User: The target is a DUF4410 domain-containing protein from Pseudomonadota.

Target sequence: MSKKKMLTAIVAVGLGMGVSHAAAQTAPCELHIWPAERMNSMTTGLLGGGLLDSALHGKKDARNKAQMASALDSPTQLDLLQSLDLKTLLSLPADIQVVRHEQPLERHSMNKVKTRRSDSKAACYSELIVADVFYQKAAIYGRSLKTLFMVRDFGSDDKIDFEYKAWGGNGLKLFPPKEGEDTVAALDELGTVFKKNFEEFAKNERTAVAARPKVAAK

Starting nanobody sequence: QVQLQESGGGLVQAGGSLRLSCAASGRISSPRVMGWYRQAPGKERELVATITSGGDTDYADSVRGRFTIARDNAKNTVYLQMNSLNPEDTAVYYCNAYAWSGSGPGLGAYWGQGTQVTVSS

This is the structural model for those sequences.
């Protein structure tokens, strides 16, 4: 429907020429974002995570992982990130364009690959990677969701100029739901805490980049 | 090409105030970080203050509480309000921006030429 109206209007010719020239400034910056595929769940009781403790909690951890994978699938992680003001949170250029990648990056490769993870040749290029999503319950400390994020700034030489990798982690009150409890509310909590984890990460990343200028004067 | 232009330096009596300004111009993305460094004669250049585009600040201990950094993102301009100046603040003050450029090397640190601040007793 909208494509036929756009074609019929012949709007692209006039707008394209005028808009392009009026916006002639620096080329748009790109922020590429990737979700995590891997979800982990660890429940430790008073037995401290030994063999017996693992046997007692294995089915619960498998159920938690399945619910997390459903509630925080790749499209959902990306939608949650894009619902935030990433430009302000990460102190990125005002005209940043977000480029989302539906396919998660393999966790193993994150320590090895030091080049761009996309084919983009943009001169202004940064990456935000969700590296891990981790549910944890300890008998004394309660339930939490932890999320590992990584930001990487690249120069024109395709080398990392600044990298910051850290956890955000916040408590859970509803997840995982017990039999008969409101499952929707518990799964929605995962999304809320995922965003809270990113806001925590982003605050620390801004502090790190502000302290970064170990810039050799040239 | 990217240019940073400092202004507002000069001579001031101890206890006085100055406000430095620095505007980044040319084909430059909004800097992630802008800041001020200073270099006194015979000393290494040192950080004074930085500010991110989101408003997070960092200060050298020697200026904390006396200096305030501020930024206007729309103008790519950073300011340093310097209060309660003392002779030890005498230095050349350099503007710095960490940014992507549309020309030259791309991502990097860009520097101004410096502005002299002299605090007399």
């Amino acid at each position: 429907m909208s494509k036929k109206k756009m074609l019929t209007a012949i709007v692209a010719v006039g707008l394209g020429m005028g808009v392009s020239h009026a916006a002639a400034q620096t080329a748009p910056c790109e922020l590429h974002i990737w979700p995590a595929e891997r979800m982990n769940s660890m429940t430790t009781g008073l037995l401290g995570g030994g063999l017996l403790d693992s046997a007692l909690h294995g089915k619960k951890d498998a159920r938690n992982k399945a619910q997390m994978a459903s509630a925080l699938d790749s499209p959902t992680q990306l939608d949650l990130l894009q619902s935030l003001d990433l430009k302000t949170l990460l102190s990125l250029p005002a005209d940043i364009q977000v480029v989302r990648h539906e396919q998660p990056l393999e966790r193993h490769s994150m320590n090895k690959v030091k080049t761009r993870r996309s084919d983009s040749k943009a001169a202004c290029y940064s990456e935000l990677i969700v590296a891990d999503v981790f549910y944890q319950k300890a008998a004394i400390y309660g339930r939490s969701l932890k999320t590992l994020f990584m930001v990487r700034d690249f120069g024109s030489d395709d080398k990392i100029d600044f990298e910051y990798k850290a956890w955000g982690g916040n408590g859970l009150k509803l997840f995982p739901p017990k039999e008969g409890e409101d499952t929707v509310a518990a799964l929605d909590e995962l999304g809320t805490v995922f965003k809270k984890n990113f806001e925590e990460f982003a605050k620390n990343e801004r502090t790190a980049v502000a302290a970064r200028p170990k810039v050799a004067a040239k | 090409q990217v240019q940073l232009q400092e202004s507002g330096g000069g001579l001031v009596q101890a206890g006085g105030s100055l406000r430095l300004s620095c505007a980044a111009s040319g084909r430059i993305s909004s800097p992630r970080v802008m800041g001020w460094y200073r270099q006194a004669p015979g000393k290494e250049r040192e950080l004074v203050a930085t500010i991110t585009s989101g408003g997070d600040t960092d200060y050298a201990d020697s200026v904390r509480g006396r200096f305030t950094i501020a930024r206007d993102n729309a103008k790519n301009t950073v300011y340093l309000q310097m209060n309660s100046l003392n002779p030890e603040d005498t230095a050349v003050y350099y503007c710095n921006a960490y940014a992507w450029s549309g020309s030259g090397p791309g991502l990097g640190a860009y520097w101004g030429q410096g502005t002299q601040v002299t605090v007399s007793s």

All structures and binding outcomes here come from computation, with no experimental measurement behind them.

The first step is Y98D, numbering sequentially along each chain. What happens?

Expert: The variant is predicted to bind far worse. In the parent sequence, Y98 in the nanobody's CDR3 hydrogen bonds to the target's D161 and packs against D161, V209 and R212. With aspartate there is no reliable pose, so any explanation is an inference: the ring's broad contact surface is gone, and a negative charge may land near D161.

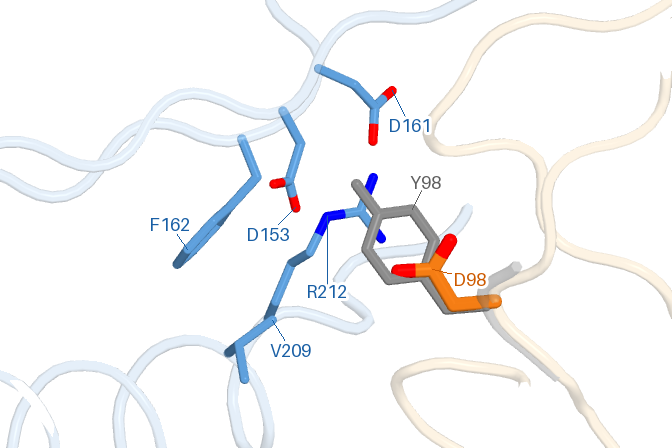
Y98D laid onto the earlier pose near D161, V209 and R212, with the old side chain gray, the new one orange and target residues blue. These views use one predicted model apiece and draw its polar contacts as dashes; the text counts only contacts that most of the models share.

User: What about the opposite charge, Y98R?

Expert: Computed binding goes down, though less steeply, and again the complex cannot be modelled with confidence. Arginine could in principle pair with the target's D161, but it would also sit near R212. Both replacements suggest that this spot suits a neutral aromatic ring that can also hydrogen bond, and Y98 stays.

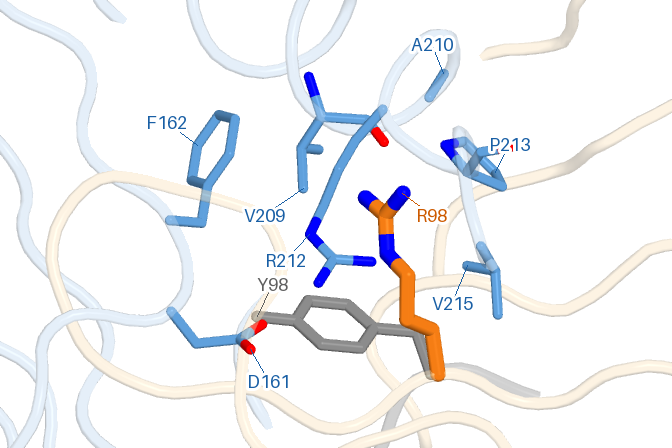
Y98R overlaid on the earlier pose, with the target's D161, V209 and R212.

User: How does R32Y fare?

Expert: It is expected to be a much weaker binder. R32 in CDR1 forms salt bridges with the target's D153 and E205, hydrogen bonds to the backbone of L90 and S91, and packs on L92 and V209. The variant has no dependable pose. Tyrosine cannot form those salt bridges, and its rigid ring probably fits poorly where a flexible chain reaches in.

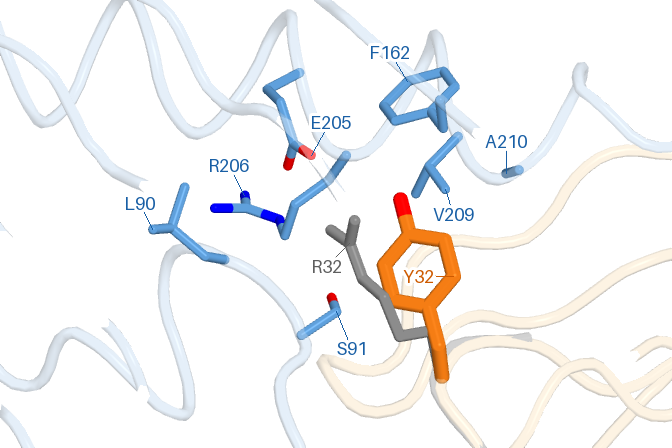
R32Y set onto the earlier pose beside the target's L90, S91, E205 and V209.

User: And S29Y, in the same loop?

Expert: The modelled interface improves greatly. The nanobody's S29 touches only the target's P93. Tyrosine keeps that contact, adds packing against T26, C29 and C124, and hydrogen bonds to the backbone of A27. The nanobody's R32 also gains a hydrogen bond to S91. The ring seems to cover a largely nonpolar patch that serine is too small to span. S29Y joins the parent sequence.

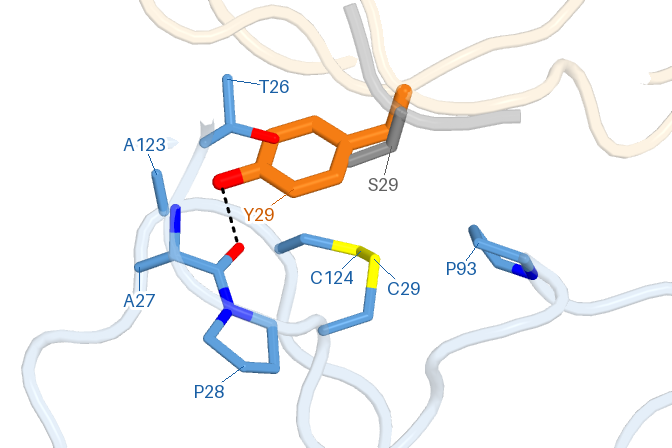
S29Y among the target's T26, A27, C29, P93 and C124.

User: With Y29 in place, what does R32Y do?

Expert: Computed binding again falls sharply, with no trustworthy pose. The mutation removes the arginine that bridges to the target's D153 and E205 and bonds to L90 and S91. The extra packing at Y29 apparently cannot make up for that, so the parent sequence is unchanged.

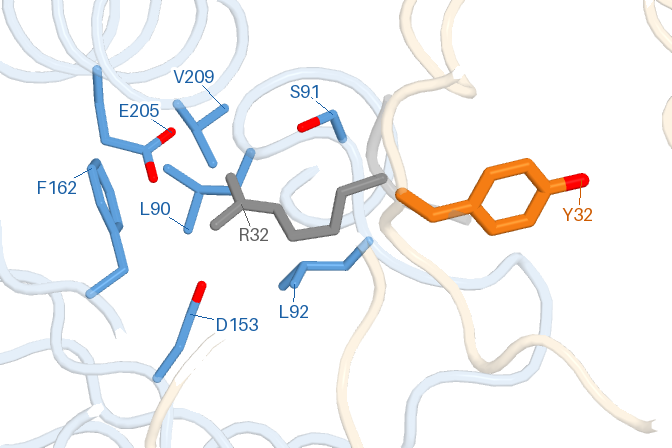
R32Y superimposed on the earlier pose, with the target's L90, S91, D153 and E205.

User: What comes of S30Y?

Expert: This variant is predicted to bind much worse. S30 in CDR1 rests against the target's P93, just as S29 did, but a tyrosine here leaves the pose uncertain. The ring may crowd the target's loop around P93 or disturb CDR1 itself. Neighbors that touch the same residue need not have the same room, and S30 is kept.

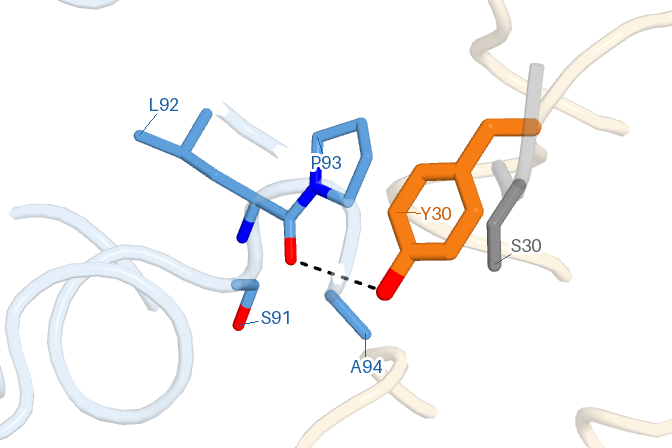
S30Y next to the target's S91, L92, P93 and A94.

User: How about R32K?

Expert: It is expected to be a stronger binder. Lysine keeps the salt bridge to the target's D153, the hydrogen bonds to the backbone of L90 and S91, and the packing on V209. It now packs on S91 in place of L92 and gives up the E205 bridge and one hydrogen bond to S91, while the nanobody's L107 loses touch with G155. These contacts do not explain the gain, although the contrast with tyrosine suggests that a flexible, positive side chain matters. R32K is carried forward.

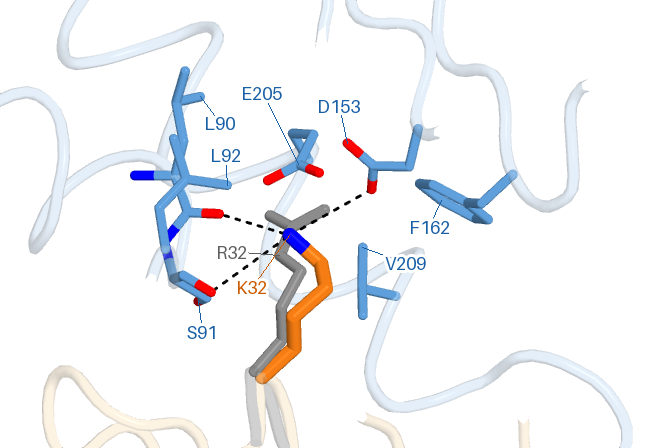
R32K with the target's L90, S91, D153, E205 and V209.

User: What is the effect of S53G?

Expert: Computed binding stays about level. In the parent sequence, S53 in CDR2 only grazes the target's S91 and L92, and glycine just brushes S91. Meanwhile the nanobody's K32 picks up a salt bridge to E205 and drops its hydrogen bond to the S91 backbone. The serine side chain seems to contribute little, but with no gain the mutation is not adopted.

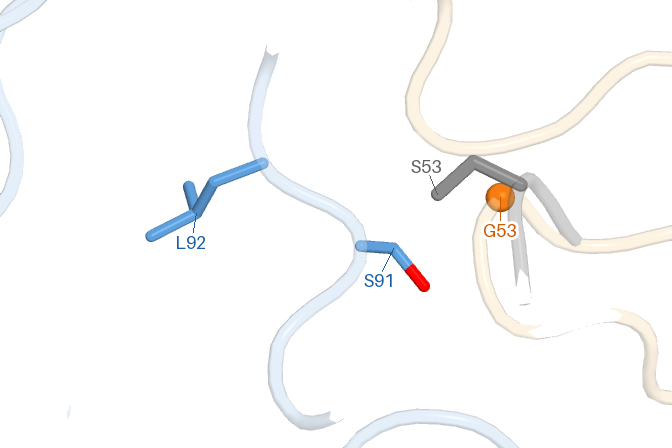
S53G beside the target's S91 and L92.

User: And W100S?

Expert: The modelled interface deteriorates severely. W100 in CDR3 lies against the target's L92, C124 and D153 and hydrogen bonds to the backbone of F154. The serine variant cannot be placed with confidence. Tryptophan offers a wide flat surface and a hydrogen bond donor together, and serine is probably too short to supply either at that distance. W100 remains.

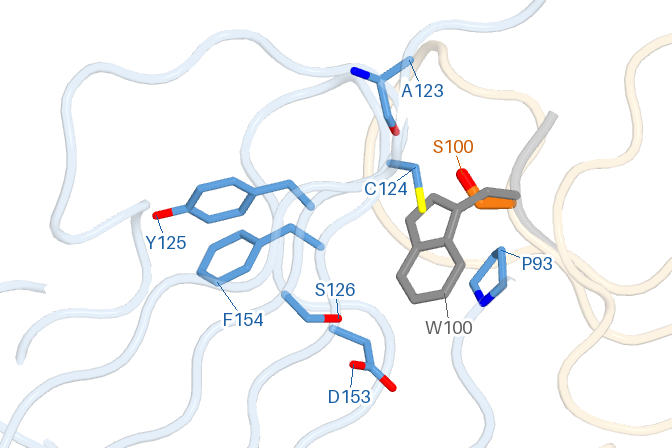
W100S laid onto the earlier pose near the target's P93, C124, D153 and F154.

User: What does G106A do?

Expert: The variant is predicted to bind far worse and has no reliable pose. G106 in CDR3 makes only faint contact with the target's S156, so lost contacts do not account for this. Glycine permits backbone angles that other residues resist, and it may let the loop turn so that its neighbors reach the target. The added methyl could also simply lack room. The parent sequence keeps glycine.

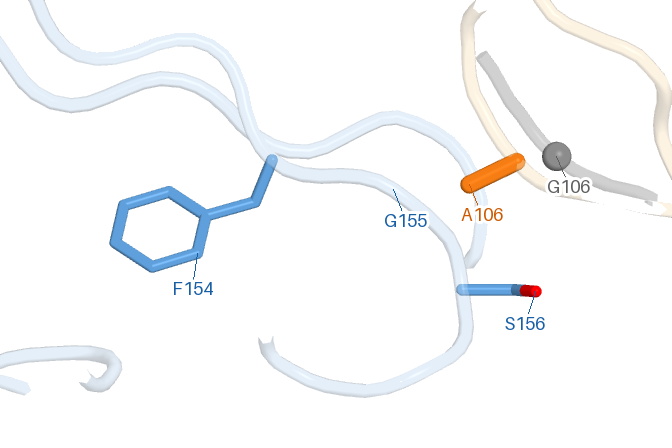
G106A overlaid on the earlier pose, with the target's F154, G155 and S156.

User: How does L107F turn out?

Expert: Computed binding drops a long way. L107 in CDR3 packs against D153, F154 and D161 on the target's strands, and with phenylalanine the binding mode becomes doubtful. Both side chains are hydrophobic, so shape is the likely issue: a longer, flat ring may not fit where branched leucine does. L107 is retained.

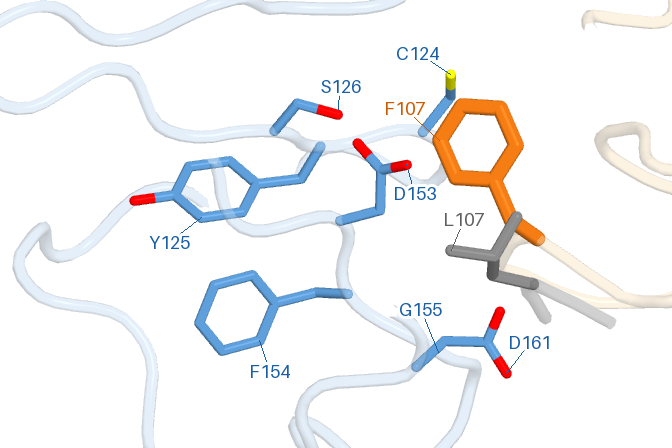
L107F by the target's D153, F154, G155 and D161.

User: What happens with A109D?

Expert: This one is predicted to bind better. A109 in CDR3 hardly reaches the target's V215 and A217, whereas aspartate forms salt bridges with both R212 and K214, in the loop near the target's C terminus. The nanobody's N96 also gains a hydrogen bond to K214. A negative charge plausibly helps hold this basic stretch against the nanobody. A109D enters the parent sequence.

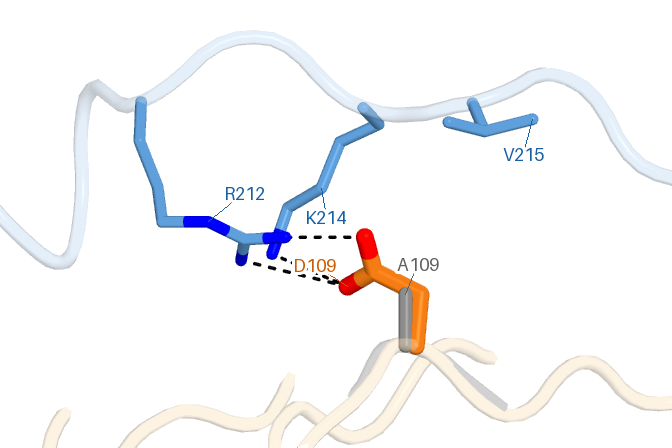
A109D with the target's R212, K214 and V215, the earlier nanobody laid onto the new pose.

User: And D109E?

Expert: It is expected to be a far weaker binder. Glutamate keeps the salt bridge to the target's R212 but loses the one to K214. The nanobody's N96 also loses its hydrogen bond and packing with K214, and L107 comes away from F154. New contacts, from the nanobody's Y37 to K214 and from K32 to V209, do not appear to compensate. Since the charge is the same, the extra methylene probably upsets the geometry. D109 stays.

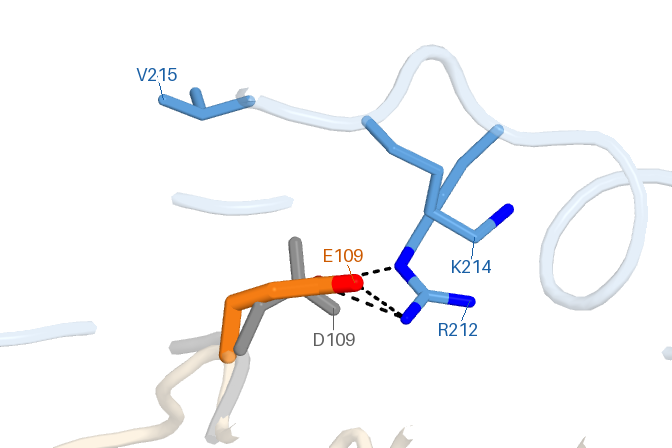
D109E facing the target's R212, K214 and V215.

User: What about the same swap in CDR2, D56E?

Expert: The modelled interface deteriorates. D56 forms a salt bridge with R206 on the target's helix, and glutamate keeps it while adding packing on K203. Elsewhere the nanobody's K32 gains contact with V209, T52 with R206 and S53 with S91, while N96 stops packing on K214. The contacts give no clear reason for the decline, and the parent sequence keeps D56.

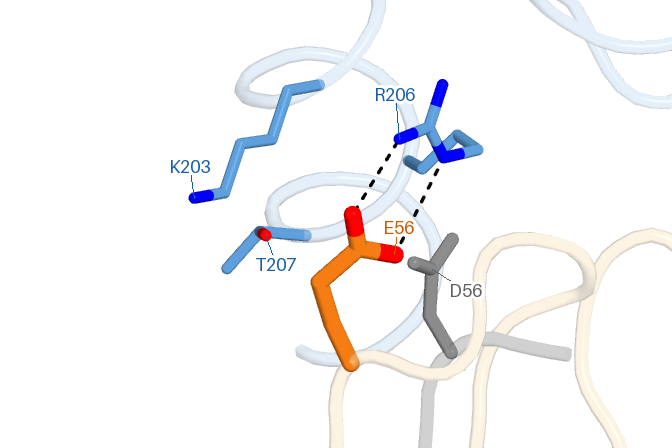
D56E alongside the target's K203, R206 and T207.

User: How does D109F compare with the parent sequence?

Expert: Computed binding goes down. Phenylalanine packs against the target's R212 and K214 but cannot form either salt bridge. The nanobody's N96 and W111 both lose contact with K214, although Y98 gains a hydrogen bond to R212 and K32 packs on V209. As with glutamate, a looser hold on K214 may be the cost, but the contacts leave open why the uncharged ring suffers less. Aspartate is kept.

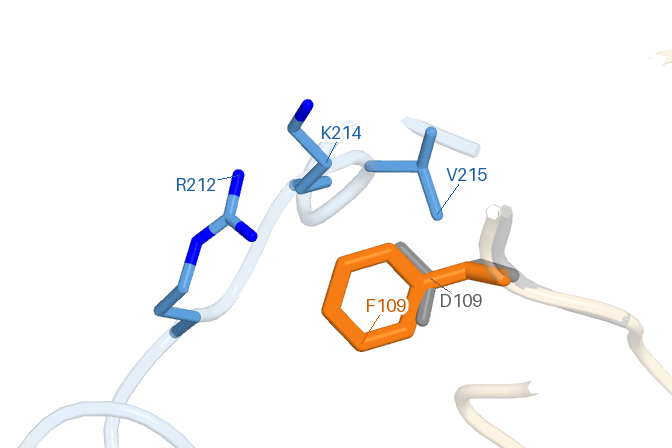
D109F with the target's R212, K214 and V215.

User: What is predicted for Y29Q?

Expert: The variant is expected to be a weaker binder. The nanobody's Y29 packs on the target's C29, P93 and C124 and hydrogen bonds to the A27 backbone. Glutamine only skims those three residues and loses the bond. G104 and P105 in CDR3 gain backbone hydrogen bonds with the target's S156, but these do not seem to replace the ring's packing, so Y29 remains.

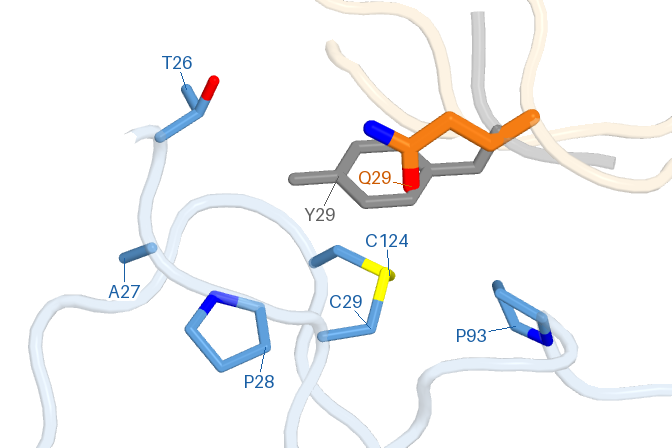
Y29Q near the target's A27, C29, P93 and C124.

User: And the reversion Y29S?

Expert: It is predicted to bind worse. Serine touches only the target's P93, giving up C29, C124 and the A27 hydrogen bond, and the nanobody's W111 loses its bond to the V215 backbone. Together with glutamine, this suggests that the patch needs the ring and that a polar group alone is not enough. The parent sequence keeps tyrosine.

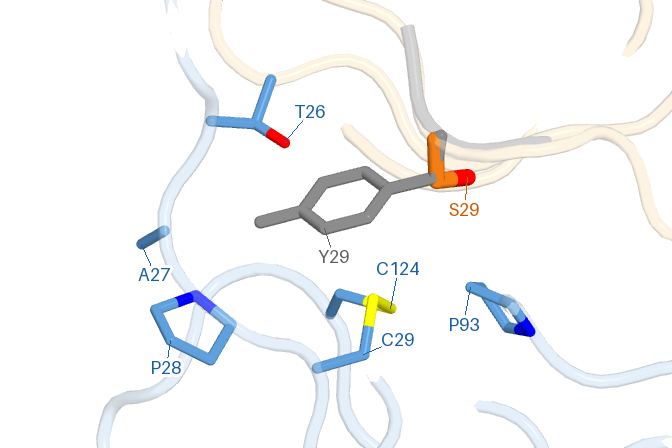
Y29S with the target's A27, C29, P93 and C124.

User: Which design is best overall?

Expert: S29Y+R32K+A109D, which has a confidently modelled interface and is predicted to bind far better than the starting nanobody.

Final sequence: QVQLQESGGGLVQAGGSLRLSCAASGRIYSPKVMGWYRQAPGKERELVATITSGGDTDYADSVRGRFTIARDNAKNTVYLQMNSLNPEDTAVYYCNAYAWSGSGPGLGDYWGQGTQVTVSS

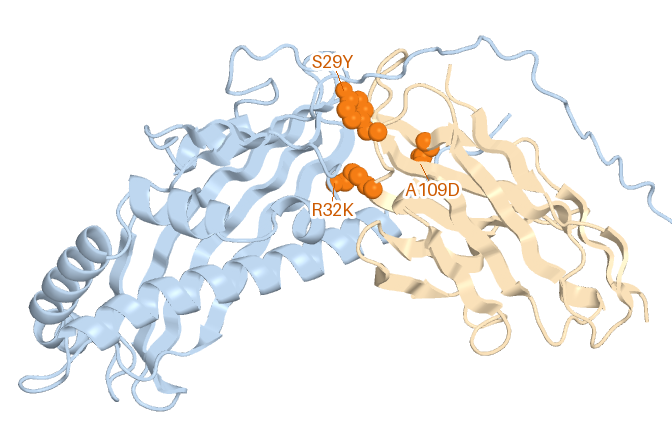
The whole final complex, with the target pale blue, the nanobody pale orange and the side chains that differ from the start as orange spheres.

User: What does this target want from a binder?

Expert: The predictions favor aromatic side chains that both pack and hydrogen bond at three nanobody positions: Y29 on the target's C29, P93 and C124, Y98 against D161, V209 and R212, and W100 by L92, C124 and F154. They also favor matched charges, with lysine at 32 facing the target's D153, and short aspartates at 56 for R206 and at 109 for R212 and K214. In CDR3, glycine is preferred at 106 and leucine at 107. The nanobody's V33, N96 and framework W111 also contact the target, but their importance is untested.

The predictions argue against tyrosine at 30 or 32, phenylalanine at 107 or 109, aspartate or arginine at 98, and losing the ring at 29 or 100. Even mild changes, such as alanine at 106 or glutamate for either aspartate, lower computed binding, so length and shape appear to matter along with charge.